Student: The target is a helix-turn-helix DNA binding domain protein: MPTMTAVATNSPLPTHAKKLTAGQVAELFGVRVETVRRWADAGKIPCTRTLGGDRRFDPAMVQRILHEAAAA

The starting binder is a nanobody, numbered sequentially along its chain: EVQLVESGGGLVQPGGSLTLSCAASGSTDSINVMAWYRQAPGKKRELVAGILLNGTTKYADSVKGRFTISRDNAKNSVYLQMNSLRAEDTAVYYCAVIDVGETRPNHWGQGTLVTVSS

A model of the two together, with the target as the first chain:
């Protein structure tokens, strides 16, 4: 008899499942990872932290910054 | 603080070409977008072209196909090649920078005048 398992703990926030590391952000901007860390520490680019202390960046936010010029 | 120095403006005949240059110095670590804006007398300042740190470009519709923006990240410099110039391109051209985290230009150059006239 098949049983559906309740998946209460598998409801990640949409942005969490797709978040970027500092290294991935650095690659997108073409800069060193240390530069991305300095931007984050200066509050210029928002991030969250994992339990291990690693920075995570919202892809939608990063894309907005990458493609943001003055509105045409 | 970032300092922006434009050069290359001048008088040119319709159909002619000019190259504008802008060099950024100072606290350039956070520059994301380098851009050219222009302002003609009695008109609002408008975006002409922008180039992101990763090389992505954007152009005003009025200059597409005639103007080319390029960037040298090692020199923190941006260039605007202007071809097929028209009288309506006459304006003061401003170099601008948008730092990471900003949504509008937060550093501006002094401007360089481009006059397209017979």
């Amino acid at each position: 008899m098949p049983t559906m398992t309740a998946v209460a703990t598998n409801s990640p926030l949409p942005t969490h499942a797709k978040k970027l590391t500092a290294g991935q952000v650095a690659e997108l901007f073409g800069v060193r990872v240390e530069t991305v860390r300095r931007w984050a520490d200066a509050g210029k680019i928002p991030c969250t932290r994992t339990l291990g202390g690693d920075r995570r960046f919202d892809p939608a936010m990063v894309q907005r910054i990458l493609h943001e010029a003055a509105a045409a | 603080e970032v300092q922006l120095v434009e050069s290359g403006g001048g008088l040119v005949q319709p159909g002619g070409s000019l190259t504008l240059s802008c060099a950024a110095s100072g606290s350039t670590d956070s520059i994301n977008v380098m851009a050219w804006y222009r302002q003609a007398p009695g008109k609002k300042r408008e975006l002409v072209a922008g180039i992101l740190l990763n090389g992505t470009t954007k152009y005003a519709d009025s200059v597409k196909g005639r103007f080319t923006i390029s960037r040298d990240n090692a020199k923190n410099s941006v260039y605007l090649q202007m071809n097929s110039l028209r009288a309506e391109d006459t304006a003061v051209y401003y170099c601008a920078v948008i730092d990471v985290g900003e949504t509008r230009p937060n550093h501006w150059g002094q401007g360089t005048l481009v006059t397209v006239s017979s």

Where is the site?

Tutor: It is mostly helical, taking in target Leu28 to Val31, Arg38, Trp39, Lys44, Ile45 and much of Ile65 to Ala72. All structures and binding changes here are computed, not measured.

Student: With arginine in place of its Lys58 and glutamate in place of Val100, does the binder hold the target more or less tightly?

Tutor: Less tightly, by prediction. CDR2 keeps its positive charge while CDR3 gains an acid, but neither design is reliably docked, so contacts cannot explain it.

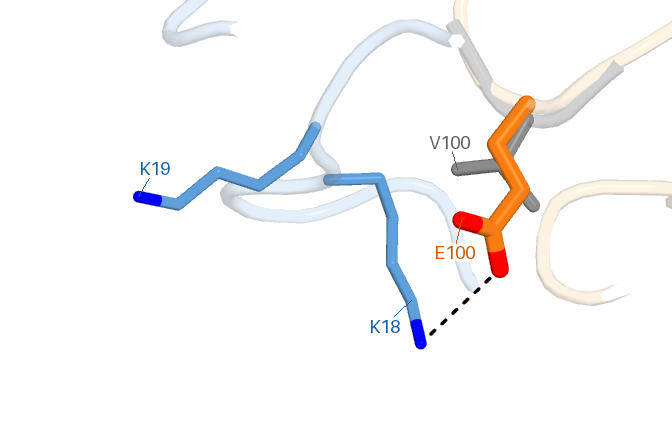
Glutamate in place of Val100 near target Lys18 and Lys19 (blue), with the old side chain gray, the new orange, and the old binder overlaid on the new pose. In every panel, a dashed line is a polar contact in that particular model; a bond that most other predictions lack is treated as absent in the text.

Student: How would you label tyrosine in place of Asn32 with arginine in place of Val33?

Tutor: Neutral, as modelled. These larger CDR1 side chains leave the binder's placement uncertain.

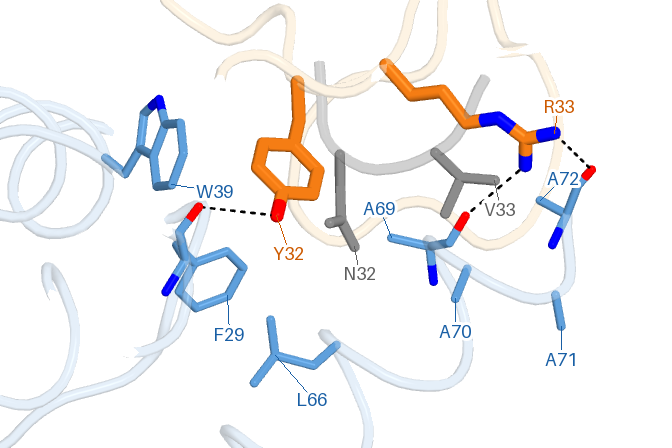
Tyrosine in place of Asn32 and arginine in place of Val33, with target residues including Phe29, Trp39 and Ala72.

Student: Would asparagine in place of Ser30 make the complex more or less stable?

Tutor: Less stable, in the prediction. A small CDR1 hydroxyl gives way to a bulkier amide, with no dependable contacts to show why that hurts.

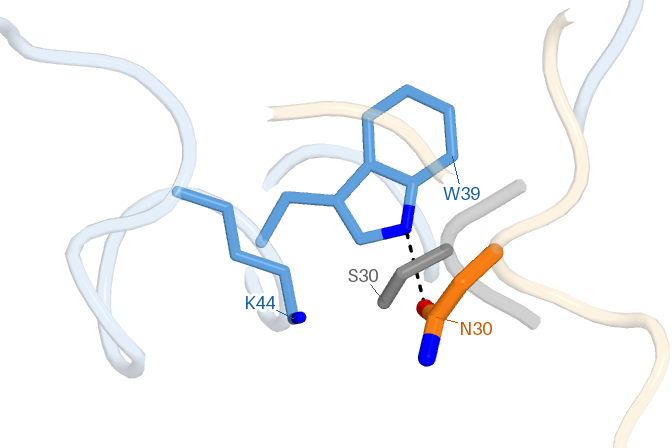
Asparagine in place of Ser30, with target Trp39 and Lys44.

Student: Is glycine in place of Leu52, with threonine in place of Val100, favourable?

Tutor: No, it is predicted to be unfavourable. CDR2 and CDR3 both lose hydrophobic surface, a possible cause that the uncertain structures cannot confirm.

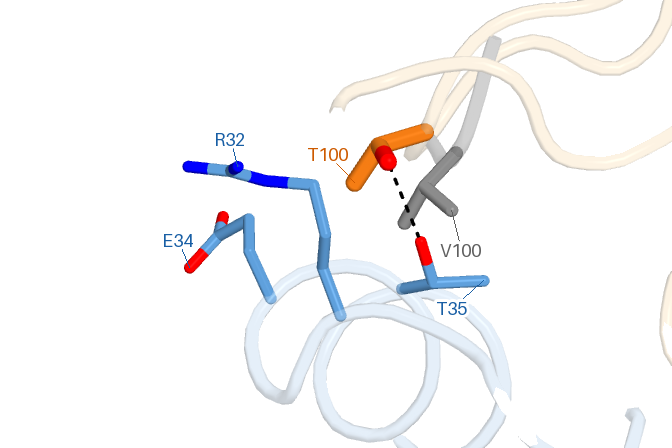
Threonine in place of Val100, with target Arg32, Glu34 and Thr35, the old binder overlaid on the new pose.

Student: Is tyrosine in place of Val100 worth synthesizing for tighter binding?

Tutor: No, it is expected to bind worse. The ring may be too bulky here, though the docking remains unsettled.

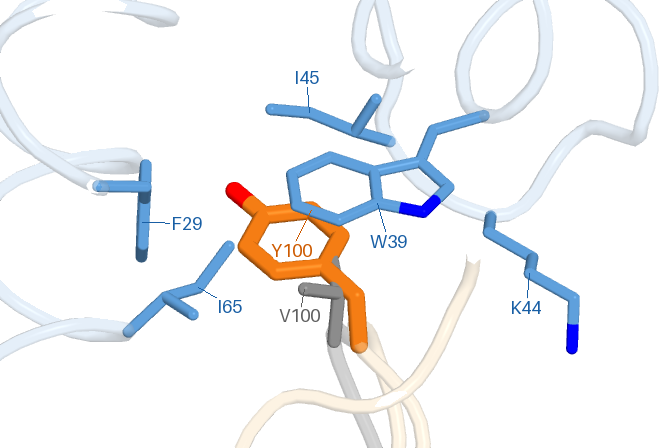
Tyrosine in place of Val100, with target residues including Phe29, Trp39 and Ile45.

Student: Does phenylalanine in place of both Leu52 and Lys58 strengthen or weaken binding?

Tutor: Neither; predicted binding is about equal. Two aromatic rings in CDR2 still give no definite binding mode.

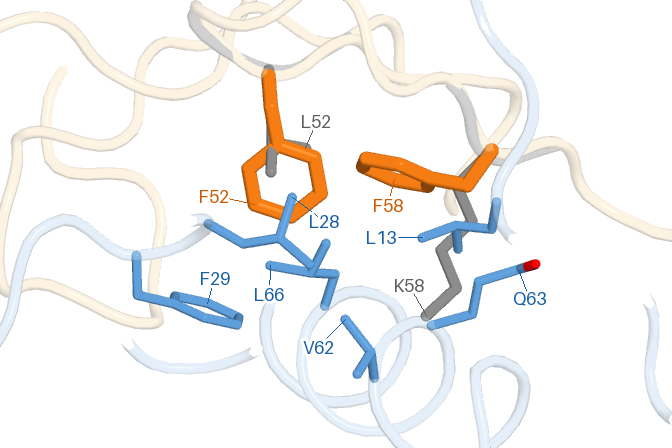
Phenylalanine in place of Leu52 and Lys58, with target residues including Leu28, Phe29 and Leu66, the old binder overlaid on the new pose.

Student: Is tyrosine in place of Asn32 alone beneficial, detrimental or neutral?

Tutor: Neutral, as computed. The added ring is not enough to settle the starting binder on the target.

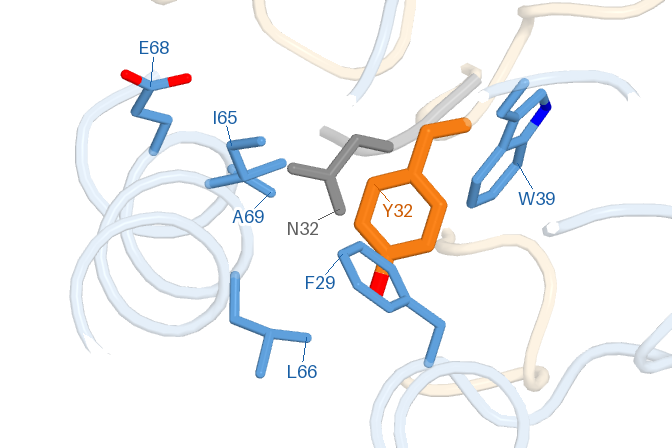
Tyrosine in place of Asn32, with target residues including Phe29, Trp39 and Ala69.

Student: What does arginine in place of Glu102 do to the complex's stability?

Tutor: It is modelled as about equally stable. Reversing this CDR3 charge yields no trustworthy contacts, and the start remains the best design so far.

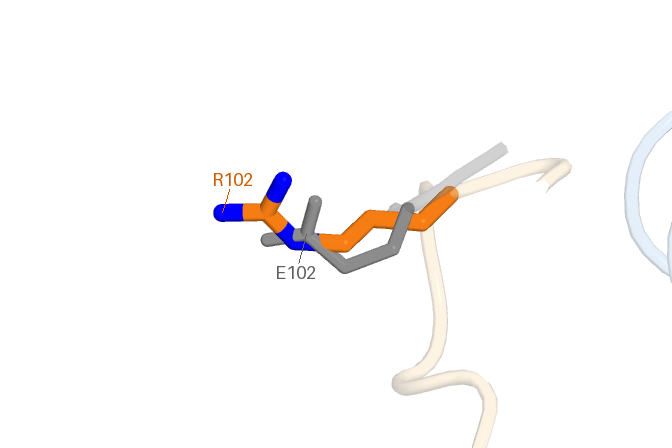
Arginine in place of Glu102, with no target residue close enough to draw.

Student: Does arginine in place of Val33, with methionine in place of Ile98, favour binding?

Tutor: Yes, the prediction is favourable, and both enter the best design so far. The binder now has a defined position. Its Arg33 rests against target Ala72 and hydrogen-bonds to that residue's backbone, while Met98 in CDR3 lies against target Ala69 and Ala72. Long, flexible side chains may suit these alanines, whose small size leaves backbone within reach. This round alone cannot divide the credit.

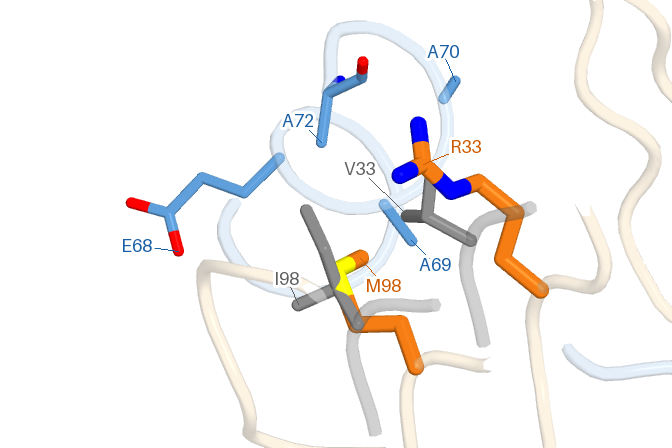
Methionine in place of Ile98 and arginine in place of Val33, with target Glu68, Ala69, Ala70 and Ala72.

Student: Is aspartate in place of both Asn32 and Val100 worth making?

Tutor: No, predicted binding is far worse. Binder Asn32 sits against target Phe29, and Val100 against Phe29 and Trp39; with the aspartates, the defined placement disappears. Burying charges against those rings is probably costly.

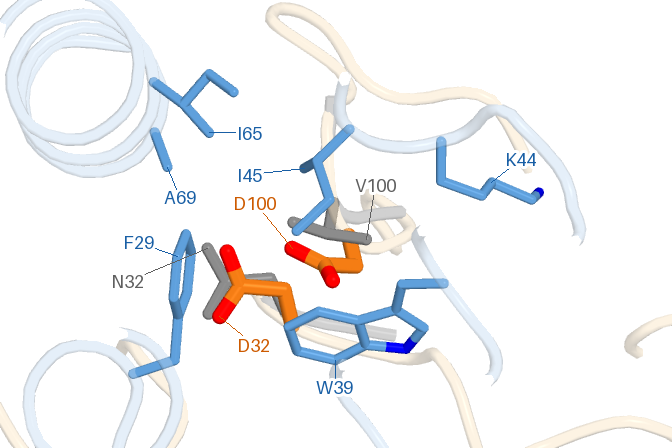
Aspartate in place of Asn32 and Val100, overlaid on the earlier pose, with target residues including Phe29 and Trp39.

Student: Is binding stronger or weaker with isoleucine in place of Met98 and phenylalanine in place of Glu102?

Tutor: Far weaker, by prediction, and the docking becomes unreliable. Binder Met98 touches target Ala69 and Ala72, whereas Glu102 has no consistent partner. That suggests branched isoleucine cannot match methionine's reach, although the phenylalanine may contribute.

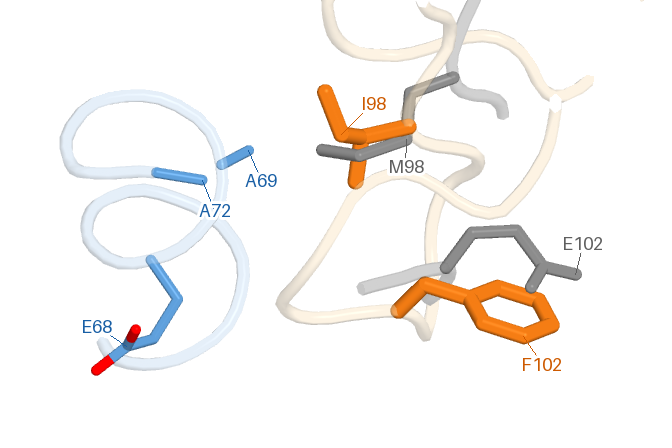
Isoleucine in place of Met98 and phenylalanine in place of Glu102, with target Glu68, Ala69 and Ala72.

Student: Which label fits leucine in place of Asp29 with methionine in place of Ser30?

Tutor: Detrimental, as modelled. Binder Asp29 makes a salt bridge with target Arg38 and a backbone hydrogen bond to Trp39, while binder Ser30 leans on target Lys44. The variant has no clear placement. Leucine cannot pair with arginine's charge, which may explain part of the loss.

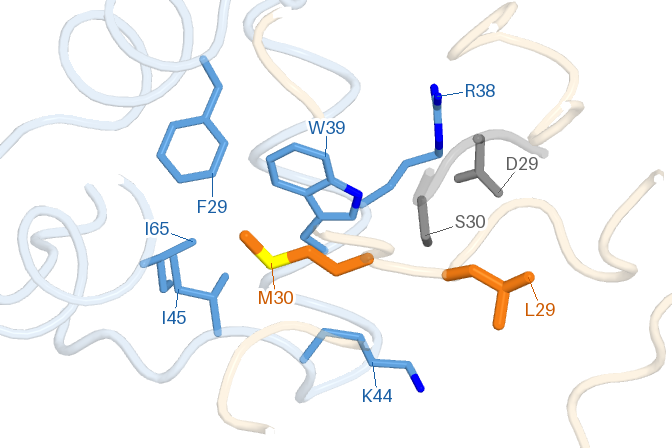
Leucine in place of Asp29 and methionine in place of Ser30, with target residues including Arg38, Trp39 and Lys44.

Student: Would valine in place of Thr56 stabilize or destabilize the complex?

Tutor: Predicted stability is about equal, so threonine stays. It only grazes target Ala70 and valine makes no lasting contact, suggesting this CDR2 position is peripheral.

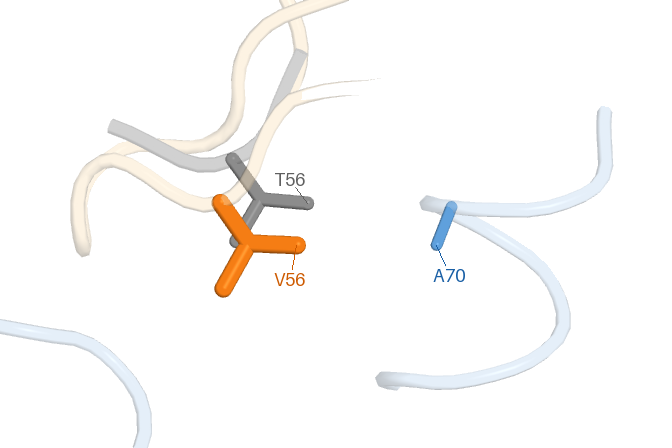
Valine in place of Thr56, with target Ala70.

Student: Is methionine in place of Ser30, with serine in place of Leu52, a favourable change?

Tutor: No, it is computed to be unfavourable. Binder Ser30 meets target Lys44, and Leu52 covers target Ala69 and Ala70; after the substitutions, the docking is uncertain. Crowding by methionine or loss of leucine's hydrophobic cover could each be responsible.

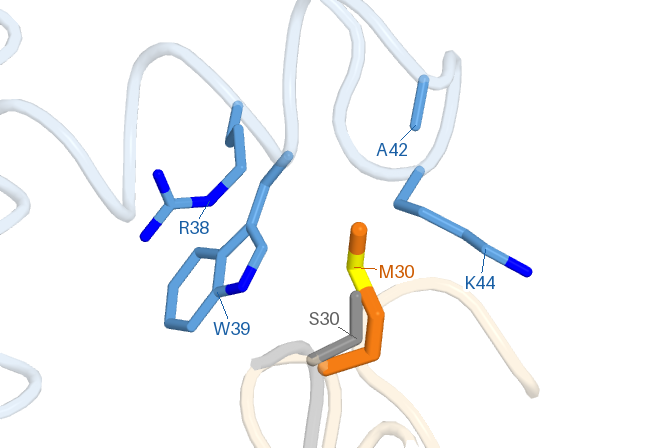
Methionine in place of Ser30, with target Arg38, Trp39, Ala42 and Lys44.

Student: Does glutamate in place of Asp29 merit synthesis?

Tutor: Probably not; predicted binding is about unchanged, and aspartate stays. The longer acid keeps the backbone hydrogen bond to target Trp39 but loses the salt bridge with Arg38, so that bridge seems dispensable.

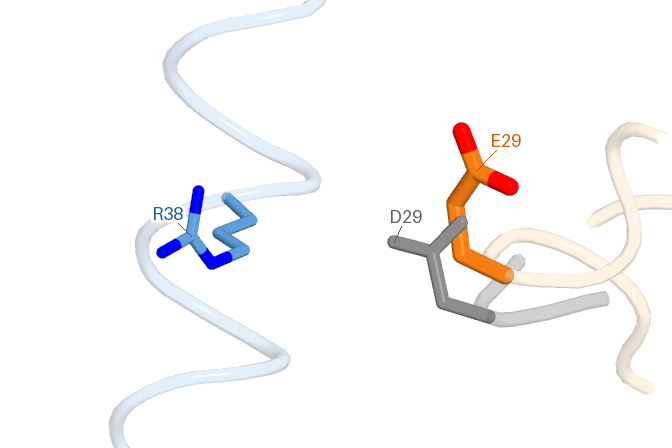
Glutamate in place of Asp29, with target Arg38.

Student: With Arg33 and Met98 present, does the binder fare better or worse with tyrosine in place of Asn32?

Tutor: Better, by prediction, and the tyrosine joins the best design so far. Asparagine only rests against target Phe29. Tyrosine hydrogen-bonds to the Phe29 backbone and nestles among target Phe29, Trp39 and Ala69, a hydrophobic patch suited to a ring. Elsewhere, binder Val100 gains contact with target Ile45, and binder Asn54 trades a hydrogen bond to the target Leu28 backbone for contact with Gly30. Since this substitution is neutral in the starting design, it probably needs a binder already held in position.

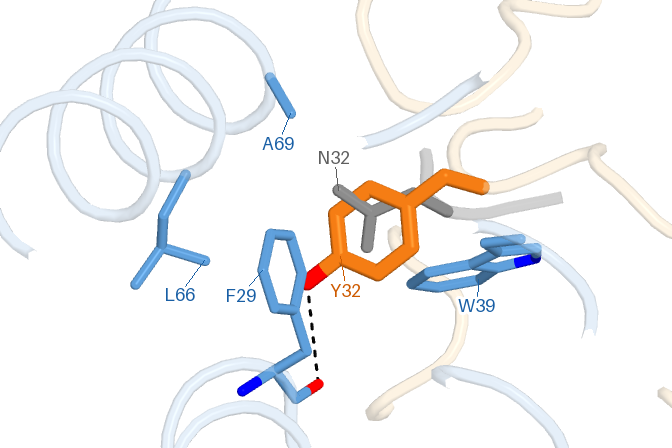
Tyrosine in place of Asn32, with target Phe29, Trp39, Leu66 and Ala69.

Student: How would you classify glycine in place of both Ser30 and Leu53?

Tutor: Beneficial by a large predicted margin, and both are kept. Binder Ser30 presses on target Lys44, whereas its replacement just brushes Trp39 and Lys44. Binder Leu53 in CDR2 lies against target Val31 and Trp39, whereas its replacement skims target Phe29 and Gly30. Binder Asn54 also loses its contact with target Gly30. Thinner contacts do not explain the gain. Glycine may relieve crowding or let the loops bend more comfortably, but neither substitution can be credited alone.

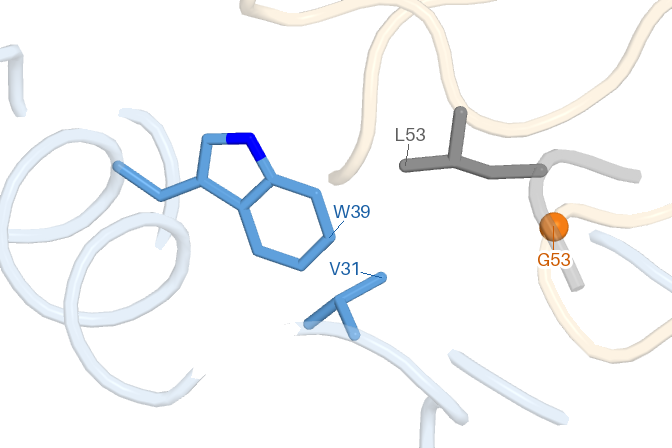
Glycine in place of Leu53, with target Val31 and Trp39.

Student: Which design is best overall?

Tutor: The one carrying Gly30, Tyr32, Arg33, Gly53 and Met98: EVQLVESGGGLVQPGGSLTLSCAASGSTDGIYRMAWYRQAPGKKRELVAGILGNGTTKYADSVKGRFTISRDNAKNSVYLQMNSLRAEDTAVYYCAVMDVGETRPNHWGQGTLVTVSS

It has a confidently modelled interface and is predicted to bind far better than the start.

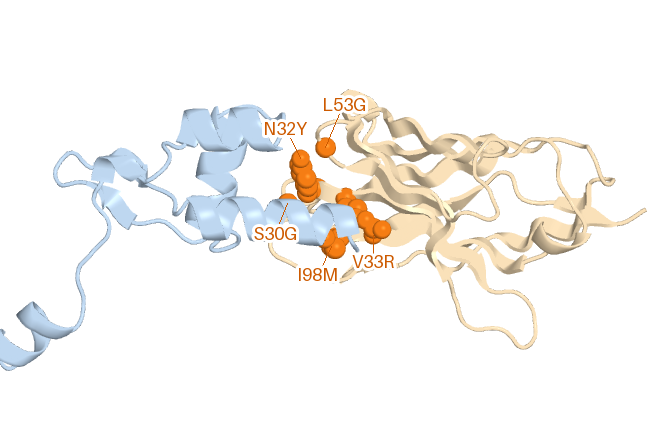
The final complex, with the target pale blue, the binder pale orange and side chains that differ from the start as orange spheres.

Student: What does this target want from a binder?

Tutor: The predictions favour covering two neighbouring patches. The aromatic one, target Phe29 and Trp39, takes a ring that can also hydrogen-bond, binder Tyr32, and a compact hydrophobic side chain, Val100. The alanine run, target Ala69 to Ala72, takes hydrophobic Leu52 and Met98, with the long side chains of Arg33 and Lys58 hydrogen-bonding to its backbone. Methionine matters: a binder with Tyr32 and Arg33 only matches the start when it carries Ile98, yet surpasses it with Met98.

Around these patches, binder Asp29 and Asp99 pair with target Arg38 and Lys44, though glutamate also serves at 29. Glycines at binder positions 30 and 53 are favoured together. The predictions argue against asparagine at 30 and tyrosine at 100. From paired substitutions, and so less certainly, they also discourage methionine at 30, shrinking Leu52, and placing acidic or small polar side chains at 100 against the aromatic patch.